Engineering an antibody Fv against a Ruminococcus DUF551 protein

The target is a DUF551 domain-containing protein from Ruminococcus, and the sequence used here may be just one domain of it. The binding site is mostly loop, with a few strand residues, and mixes hydrophobic side chains with polar and charged ones.

Target sequence: MNYSHQLNWIPCEESLPEGNDNEIPCLVTCREWDIFNGCWGKREIRIISFIKKNKTWNTKSDVIIDAWMYLPSPYSE

Starting Fv: VH: EVKLEESGGGLVQPGGSMKLSCVASGFPFKYISMNWVRQSPEKGLDWVAEIRNKQNNYVTHYAESVKGRFTISRDDSKNSVYLQMNNLRPEDTGIYYCTPGKYFFAYWGQGTLVTVSA VL: DVVMTQTPLSLPVSLGDQASISCRSSQSLLDDDGDTFLHWFLQKPGQSPKLLIYKVSNRASGVPERFSGSGSGTDFTLKISRVEAEDLGVYFCSQSTHFPPTFGGGTKLEIK

Folding the sequences together gives this model.
Amino acid sequence: MNYSHQLNWIPCEESLPEGNDNEIPCLVTCREWDIFNGCWGKREIRIISFIKKNKTWNTKSDVIIDAWMYLPSPYSE
Amino acid sequence: EVKLEESGGGLVQPGGSMKLSCVASGFPFKYISMNWVRQSPEKGLDWVAEIRNKQNNYVTHYAESVKGRFTISRDDSKNSVYLQMNNLRPEDTGIYYCTPGKYFFAYWGQGTLVTVSA
Amino acid sequence: DVVMTQTPLSLPVSLGDQASISCRSSQSLLDDDGDTFLHWFLQKPGQSPKLLIYKVSNRASGVPERFSGSGSGTDFTLKISRVEAEDLGVYFCSQSTHFPPTFGGGTKLEIK
Repeated sequence: MNYSHQLNWIPCEESLPEGNDNEIPCLVTCREWDIFNGCWGKREIRIISFIKKNKTWNTKSDVIIDAWMYLPSPYSE
Repeated sequence: EVKLEESGGGLVQPGGSMKLSCVASGFPFKYISMNWVRQSPEKGLDWVAEIRNKQNNYVTHYAESVKGRFTISRDDSKNSVYLQMNNLRPEDTGIYYCTPGKYFFAYWGQGTLVTVSA
Repeated sequence: DVVMTQTPLSLPVSLGDQASISCRSSQSLLDDDGDTFLHWFLQKPGQSPKLLIYKVSNRASGVPERFSGSGSGTDFTLKISRVEAEDLGVYFCSQSTHFPPTFGGGTKLEIK
């Protein structure tokens, strides 16, 4: 198979984000249990920060992070 | 069907201790934050404590009024959440509910009554 | 902490009337992502609270269409288009935009 783009997702089960800062913004693949309808929501991509101090994801709901990657550097030039 | 069953309440003297339990079913418990919320005639509804899921390292949060005295815990293998209450005060009197989700309080059990009285 | 103020404290109605319950917060409940975490509950006599409306206007599963929620910022309203006997009880609002989550004091819906 010929790939023009390759994403290197890191499963949360293998490792967690590292860095100098306590808050590490990441691209994540995630899902949420819809407790109101009794089903899993669709897998989606979000930007969610990992908080090193307590090893948590900074979310306002019970979003399950399946995999993550570091944010790419902003485009330059 | 979501089910929540609280237990362990009763009469206790001020300064005493008590442990509440809640058994849950009907949702994937191990992925869902769990809360205790209490209700009294004097204070109405007030949130007591939260415990997050394993992915969030079981982080806990407490209402200021109970911090240092209460401990929330969970056992995902038993679909259970617990509330250890120490140094109980009369103002802790109320019906205690366990509720799933991060502060949506989508479902409530029947509650368990805690009475703190001399 | 965010204070949630409900009015009225008691609301007597006849069956079939429209009822309107107000909830006001001491701070805006609009978060940085444009979400508003304002919820409504009904506690029927002798029962536990039950979620009716979440995030201002979304009805929970099994909640009749006669219940509707609206509002923004600090001012929110729950409306019941035609009150039925089963709607009797105490209505609570809550917010979870700000930590800690807090509840209103309740509005008792009574049948005249």

HC and LC mark the antibody's heavy and light chains, and residues with neither label belong to the target. Numbering is sequential along each chain, not by an antibody scheme. Nothing here is measured; every structure and outcome is a computed prediction.

In the starting model, CDR-H1 lies against target Trp33, Trp40 and Ile64 and hydrogen-bonds to Asp62. CDR-H2 meets Thr56, Trp57, Thr59 and Ile65. CDR-H3 covers Ile35, Phe36 and the loop from Thr59 to Asp62, while the light chain reaches Phe36 and Lys60. Each step modifies the best design so far, the incumbent, and is judged against it.

Step 1. The HC p.Tyr31Phe/LC p.Phe37Gly variant is predicted to bind about as well as the starting design, which remains the incumbent. HC Phe31 rests on Trp40 and Ile64 as the tyrosine does, suggesting that the hydroxyl is dispensable. LC Phe37 only grazes Lys60, so glycine gives up little. HC Arg52 also loses its hydrogen bond to Thr59, without evident net cost.

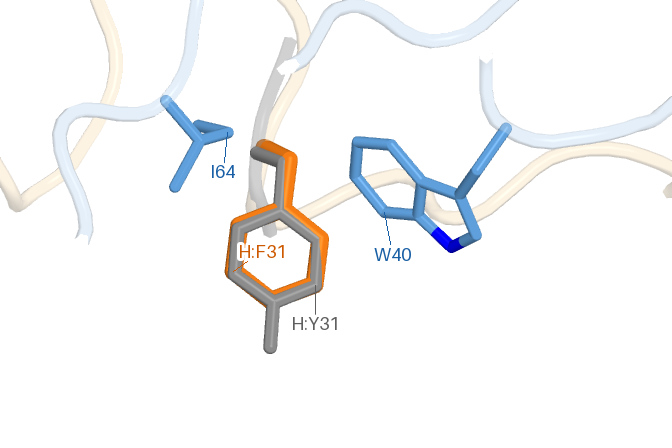
HC p.Tyr31Phe beside target Trp40 and Ile64, with the old side chain gray, the new one orange and target residues blue. Only one of the repeated predictions is pictured each time, with dashes for its possible hydrogen bonds; the description keeps to bonds found in a majority of the models.

Step 2. If HC p.Tyr31Arg/HC p.Gln55Asp is made, binding is expected to be poorer, so the pair is dropped. HC Arg31 keeps the packing on Trp40 and Ile64. HC Gln55, however, lies against Trp57 and Ile65 and hydrogen-bonds to the Ile65 backbone, whereas aspartate merely brushes Ile64. Being shorter and lacking an amide donor, the aspartate is the likelier culprit.

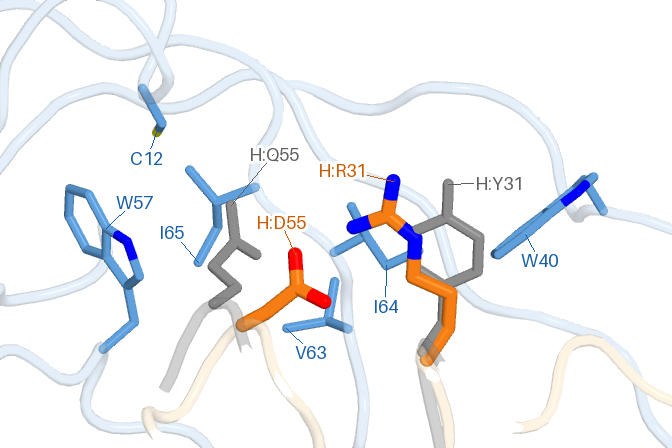
HC p.Tyr31Arg/HC p.Gln55Asp with target Trp40, Trp57, Ile64 and Ile65.

Step 3. HC p.Tyr31Arg/HC p.Ile32Thr/HC p.Tyr107Ile is predicted to be a wash, and the incumbent stays. HC Arg31 again keeps its partners, which supports blaming the aspartate in step 2. HC Thr32 gives up the isoleucine's contact with Trp33, and HC Ile107 stays against Ile35 but cannot make the tyrosine's hydrogen bond to its backbone. New contacts from HC Val2 to Ile35 and LC Ser61 to Phe36 may compensate.

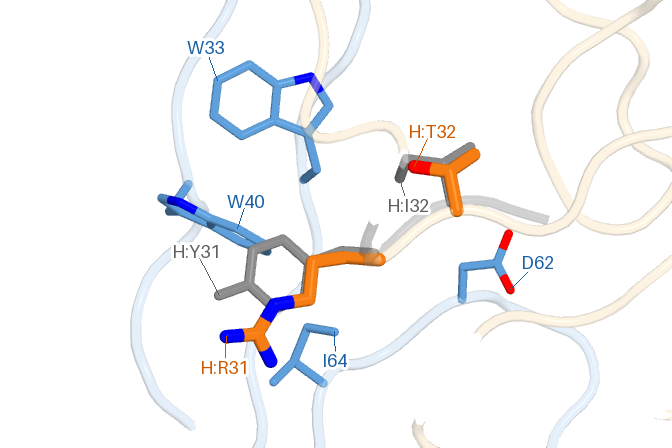
HC p.Tyr31Arg/HC p.Ile32Thr with target Trp33, Trp40, Asp62 and Ile64.

Step 4. Engineered into the incumbent, HC p.Arg52Ser/HC p.Tyr103Ser/LC p.Asp32Trp tightens predicted binding, and all three substitutions carry forward. The hydrogen bond from HC Arg52 to Thr59 goes, but previously idle positions now engage Lys60: HC Ser103 bonds to its backbone and LC Trp32 lies against it. An indole is a good partner for lysine's long, cationic side chain. A firmer hold on Lys60 is a plausible explanation, though no substitution is tested alone.

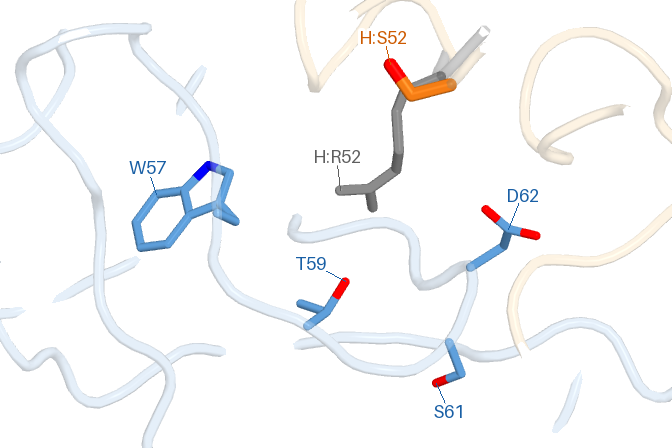
HC p.Arg52Ser with target Trp57, Thr59, Ser61 and Asp62.

Step 5. The HC p.Ile32Arg/HC p.Gly101Leu variant is predicted to bind less avidly than the incumbent and is set aside. HC Arg32 trades packing on Trp33 for a salt bridge to Asp62, and HC Leu101 loses the glycine's faint touch on Asp62. The hydrogen bonds from the HC Lys102 backbone to Asp62 and from HC Ser103 to Lys60 disappear. Added bulk may displace CDR-H3, costing more than the salt bridge returns.

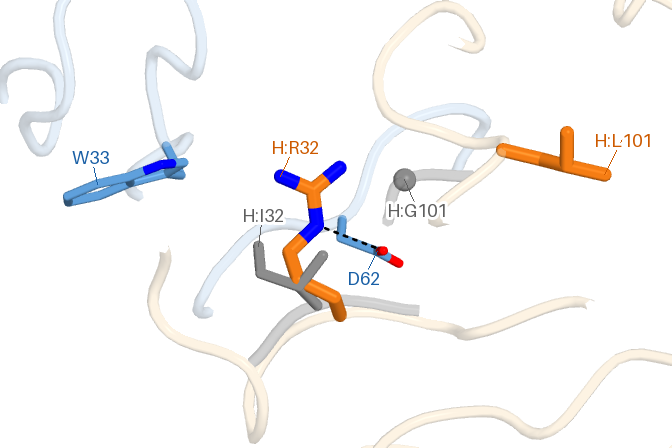
HC p.Ile32Arg/HC p.Gly101Leu with target Trp33 and Asp62.

Step 6. With HC p.Pro28Thr/HC p.Val59Ala, binding is expected to be poorer, and neither is kept. The HC Pro28 ring sits against Trp33 and Trp40, a favorable pairing of proline with aromatics, while threonine only skims Trp40. HC position 59 is marginal to Thr56 either way. That points toward the lost proline, although contacts around Ile35 and Phe36 also shift.

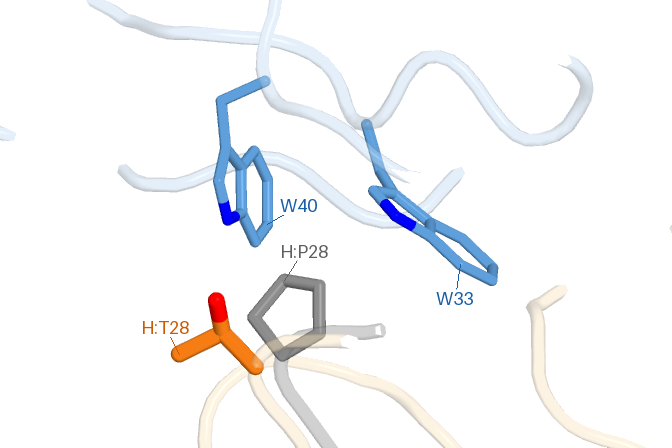
HC p.Pro28Thr with target Trp33 and Trp40.

Step 7. HC p.Phe27Leu/HC p.Asn56Ser/HC p.Asn57Gln is predicted to be a major setback and is discarded. HC Leu27 hardly reaches Trp33, the phenylalanine's partner. HC Ser56 still meets Thr56 but loses the hydrogen bond to the Trp57 backbone. HC Gln57 keeps the bond to the Lys55 backbone and adds packing, yet loses the one to Asn54. Such bonds demand precise reach, which the asparagines seem to supply.

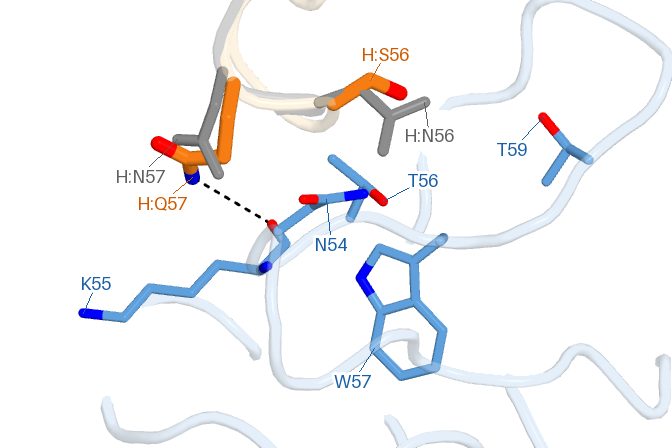
HC p.Asn56Ser/HC p.Asn57Gln with target Asn54, Lys55, Thr56 and Trp57.

Step 8. Built into the incumbent, HC p.Phe27Leu/LC p.Asp35Gly is predicted to preserve binding, and is not adopted. HC Leu27 again loses most contact with Trp33, and LC Gly35 gives up only a glancing approach to Lys60. Since the leucine is tolerated here, the asparagine substitutions probably account for step 7.

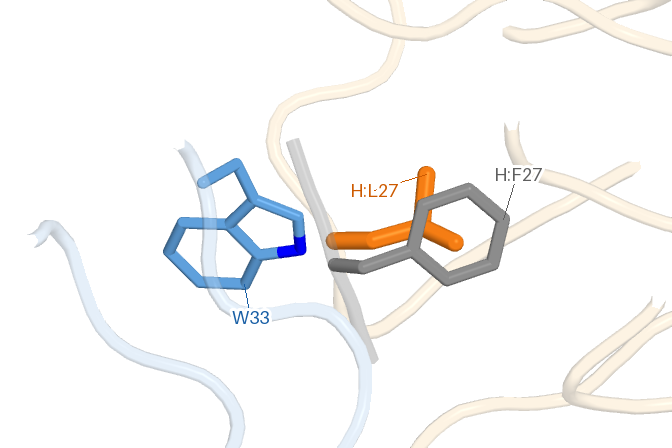
HC p.Phe27Leu with target Trp33.

Step 9. The HC p.Phe27Val/HC p.Pro100Ser variant is expected to bind less avidly, so the incumbent stands. HC Val27 loses Trp33 altogether, and HC Ser100 scarcely meets Ile35, where the proline sits snugly. Withdrawing nonpolar surface from both residues may explain the decline.

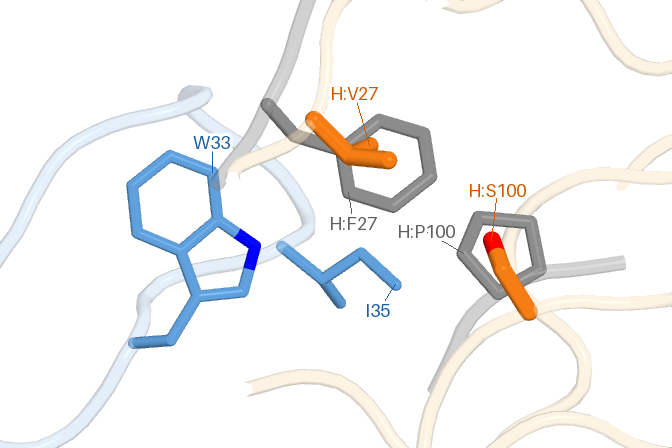
HC p.Phe27Val/HC p.Pro100Ser with target Trp33 and Ile35.

Step 10. If HC p.Ile32Leu/HC p.Ala106Tyr is made, binding is predicted to be better, and this becomes the incumbent. HC Leu32 keeps Trp33 and also reaches Asp62. HC Tyr106 meets Ile35 and Phe36 as alanine does, but its ring presumably buries more of them. HC Lys102 gains a bond to the Thr59 backbone. Together these apparently outweigh the packing lost at HC Phe27, HC Pro28 and HC Pro100.

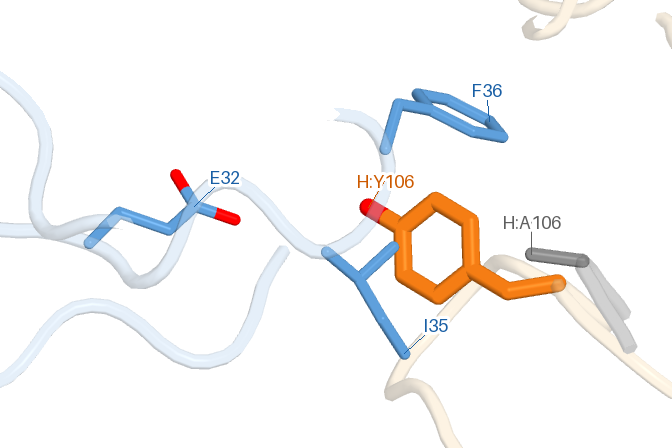
HC p.Ala106Tyr with target Glu32, Ile35 and Phe36.

Step 11. HC p.Ser33Lys/HC p.Gln55Val is modelled as a severe setback and goes no further. HC Ser33 hydrogen-bonds to Asp62 through both backbone and side chain; lysine does neither, despite its complementary charge. HC Val55 loses the glutamine's bond to the Ile65 backbone and most of its packing on Trp57 and Ile65. Either loss could contribute.

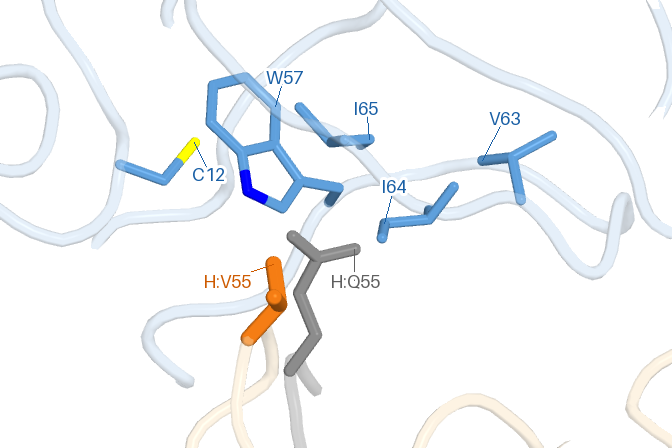
HC p.Gln55Val with target Trp57, Ile64 and Ile65.

Step 12. Introduced into the incumbent, HC p.Leu32Trp/LC p.Asp35Trp loosens predicted binding and is dropped. HC Trp32 adds Ile35 to the leucine's partners, but neighboring HC Ser33 loses its bonds to Asp62, perhaps through crowding. LC Asp35, which in this incumbent forms a salt bridge with Lys60, gives way to a tryptophan with no lasting contact.

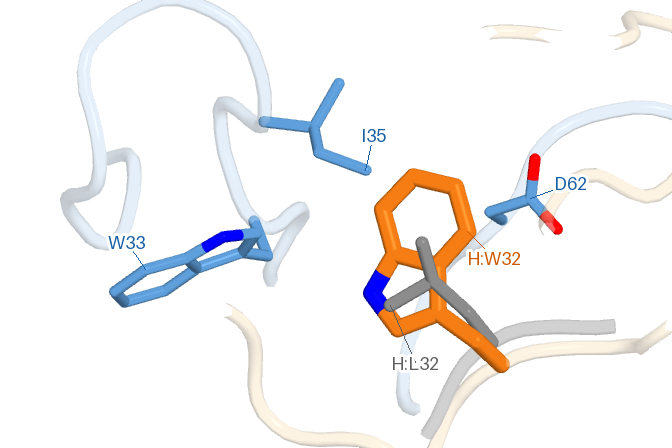
HC p.Leu32Trp with target Trp33, Ile35 and Asp62.

Step 13. The HC p.Pro28Leu/HC p.Asn57Tyr/HC p.Tyr106Ile variant is predicted to bind far less avidly than the incumbent, which stays. HC Leu28 retains Trp33, and HC Ile106 retains Ile35 and Phe36, though their fit may differ. The clearest change is at HC Tyr57, which exchanges hydrogen bonds to the Asn54 and Lys55 backbone for packing on Leu16 and Lys55, possibly a poor trade.

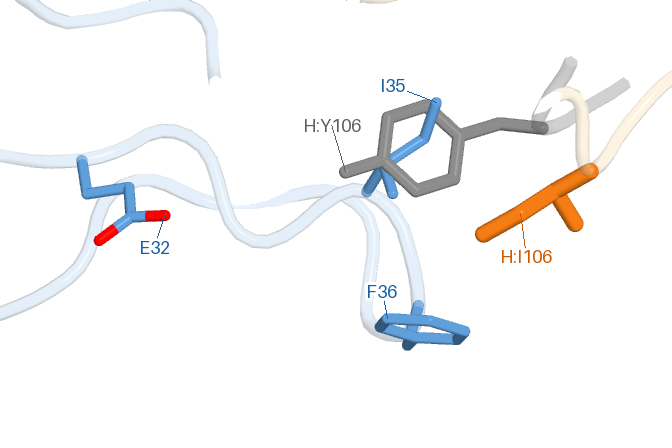
HC p.Tyr106Ile with target Glu32, Ile35 and Phe36.

Step 14. With HC p.Ser52Leu/LC p.Phe99Leu, binding is expected to be better, and both join the incumbent. HC position 52 goes from no stable contact to just brushing Thr56, and LC position 99 has none before or after, so direct contacts do not explain the gain. The loops may settle differently: HC Val59 now packs against Thr56 and the LC Thr97 backbone bonds to Lys60, while HC Asn57 releases Asn54 and LC Asp33 loses a salt bridge to Lys60.

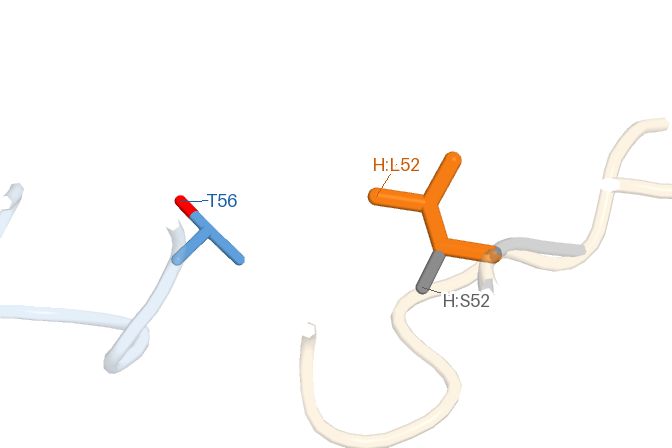
HC p.Ser52Leu with target Thr56.

Step 15. HC p.Pro28Ile/HC p.Asn56Ile/HC p.Tyr106Thr is predicted to be a large setback and is not kept. The variant cannot be placed reliably on the target, so its contacts are unknown. It removes the proline on Trp33, the amide bonded to the Trp57 backbone and the ring over Ile35 and Phe36, any of which could matter.

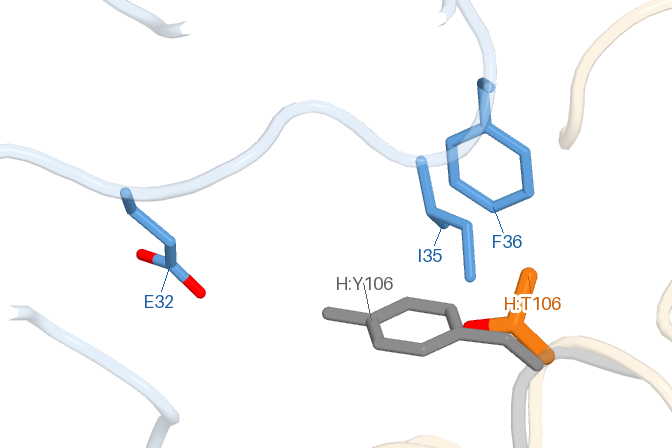
HC p.Tyr106Thr, laid onto the earlier design's pose, with target Glu32, Ile35 and Phe36.

Step 16. Engineered into the incumbent, HC p.Phe27Ile/HC p.Asn56Tyr is expected to loosen binding sharply, and is discarded. HC Ile27 keeps the phenylalanine's current partner, Ile35. HC Tyr56 adds packing on Trp57 and bonds to Thr59 and the Val63 backbone, but loses the bond to the Trp57 backbone. Packing by HC Val2, HC Leu32 and HC Val59 also suffers, so the ring's new contacts may come at the expense of overall fit.

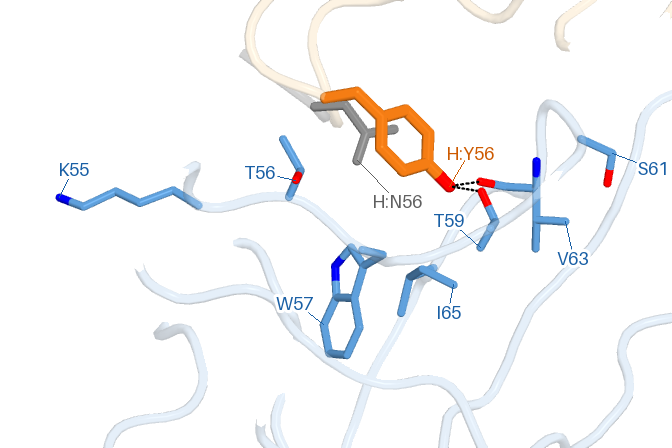
HC p.Asn56Tyr with target Thr56, Trp57, Thr59 and Val63.

Step 17. The HC p.Tyr31Gln/HC p.Ser33Tyr/HC p.Asn53Tyr variant is predicted to bind less avidly, leaving the incumbent in place. HC Gln31 stays against Trp40 and Ile64 and adds a hydrogen bond to Trp40, while HC position 53 remains peripheral. HC Tyr33 forfeits the serine's bonds to Asp62, making it the chief suspect.

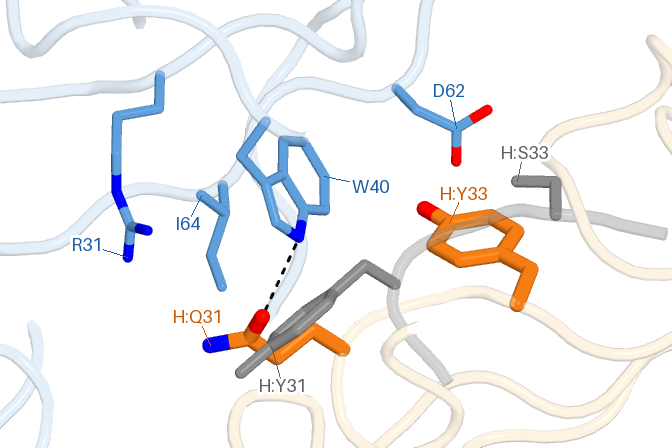
HC p.Tyr31Gln/HC p.Ser33Tyr with target Arg31, Trp40, Asp62 and Ile64.

The best design overall comes from step 14 and is predicted to bind far better than the start, with a confidently modelled interface. Relative to the starting Fv, it carries HC p.Ile32Leu/HC p.Arg52Leu/HC p.Tyr103Ser/HC p.Ala106Tyr/LC p.Asp32Trp/LC p.Phe99Leu.

Final Fv: VH: EVKLEESGGGLVQPGGSMKLSCVASGFPFKYLSMNWVRQSPEKGLDWVAEILNKQNNYVTHYAESVKGRFTISRDDSKNSVYLQMNNLRPEDTGIYYCTPGKSFFYYWGQGTLVTVSA VL: DVVMTQTPLSLPVSLGDQASISCRSSQSLLDWDGDTFLHWFLQKPGQSPKLLIYKVSNRASGVPERFSGSGSGTDFTLKISRVEAEDLGVYFCSQSTHLPPTFGGGTKLEIK

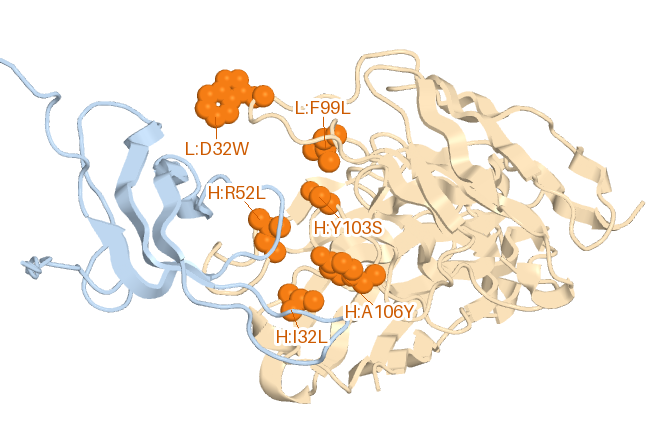
The final complex, with the target pale blue, the Fv pale orange and side chains that differ from the start as orange spheres.

For this target, the predictions favor closely fitted, neutral hydrogen-bonding residues: HC Ser33 at Asp62, and HC Gln55, HC Asn56 and HC Asn57 at the backbone of Ile65, Trp57 and Lys55. Every variant replacing one of them fares worse, though always alongside other substitutions. The loop from Thr59 to Asp62 is also held by HC Lys102, a small polar HC Ser103 and the LC Thr97 backbone.

On the hydrophobic patch, the predictions favor proline at HC 28 and a medium aliphatic such as leucine at HC 32 against Trp33, with tyrosine at HC 106 over Ile35 and Phe36. HC 31 appears permissive as long as it covers Trp40 and Ile64, and leucines at HC 52 and LC 99 are favored as a pair despite little direct contact. The predictions argue against crowding HC 32, 33 or 101 with bulky or cationic side chains, and against giving up the CDR-H2 amides for extra packing.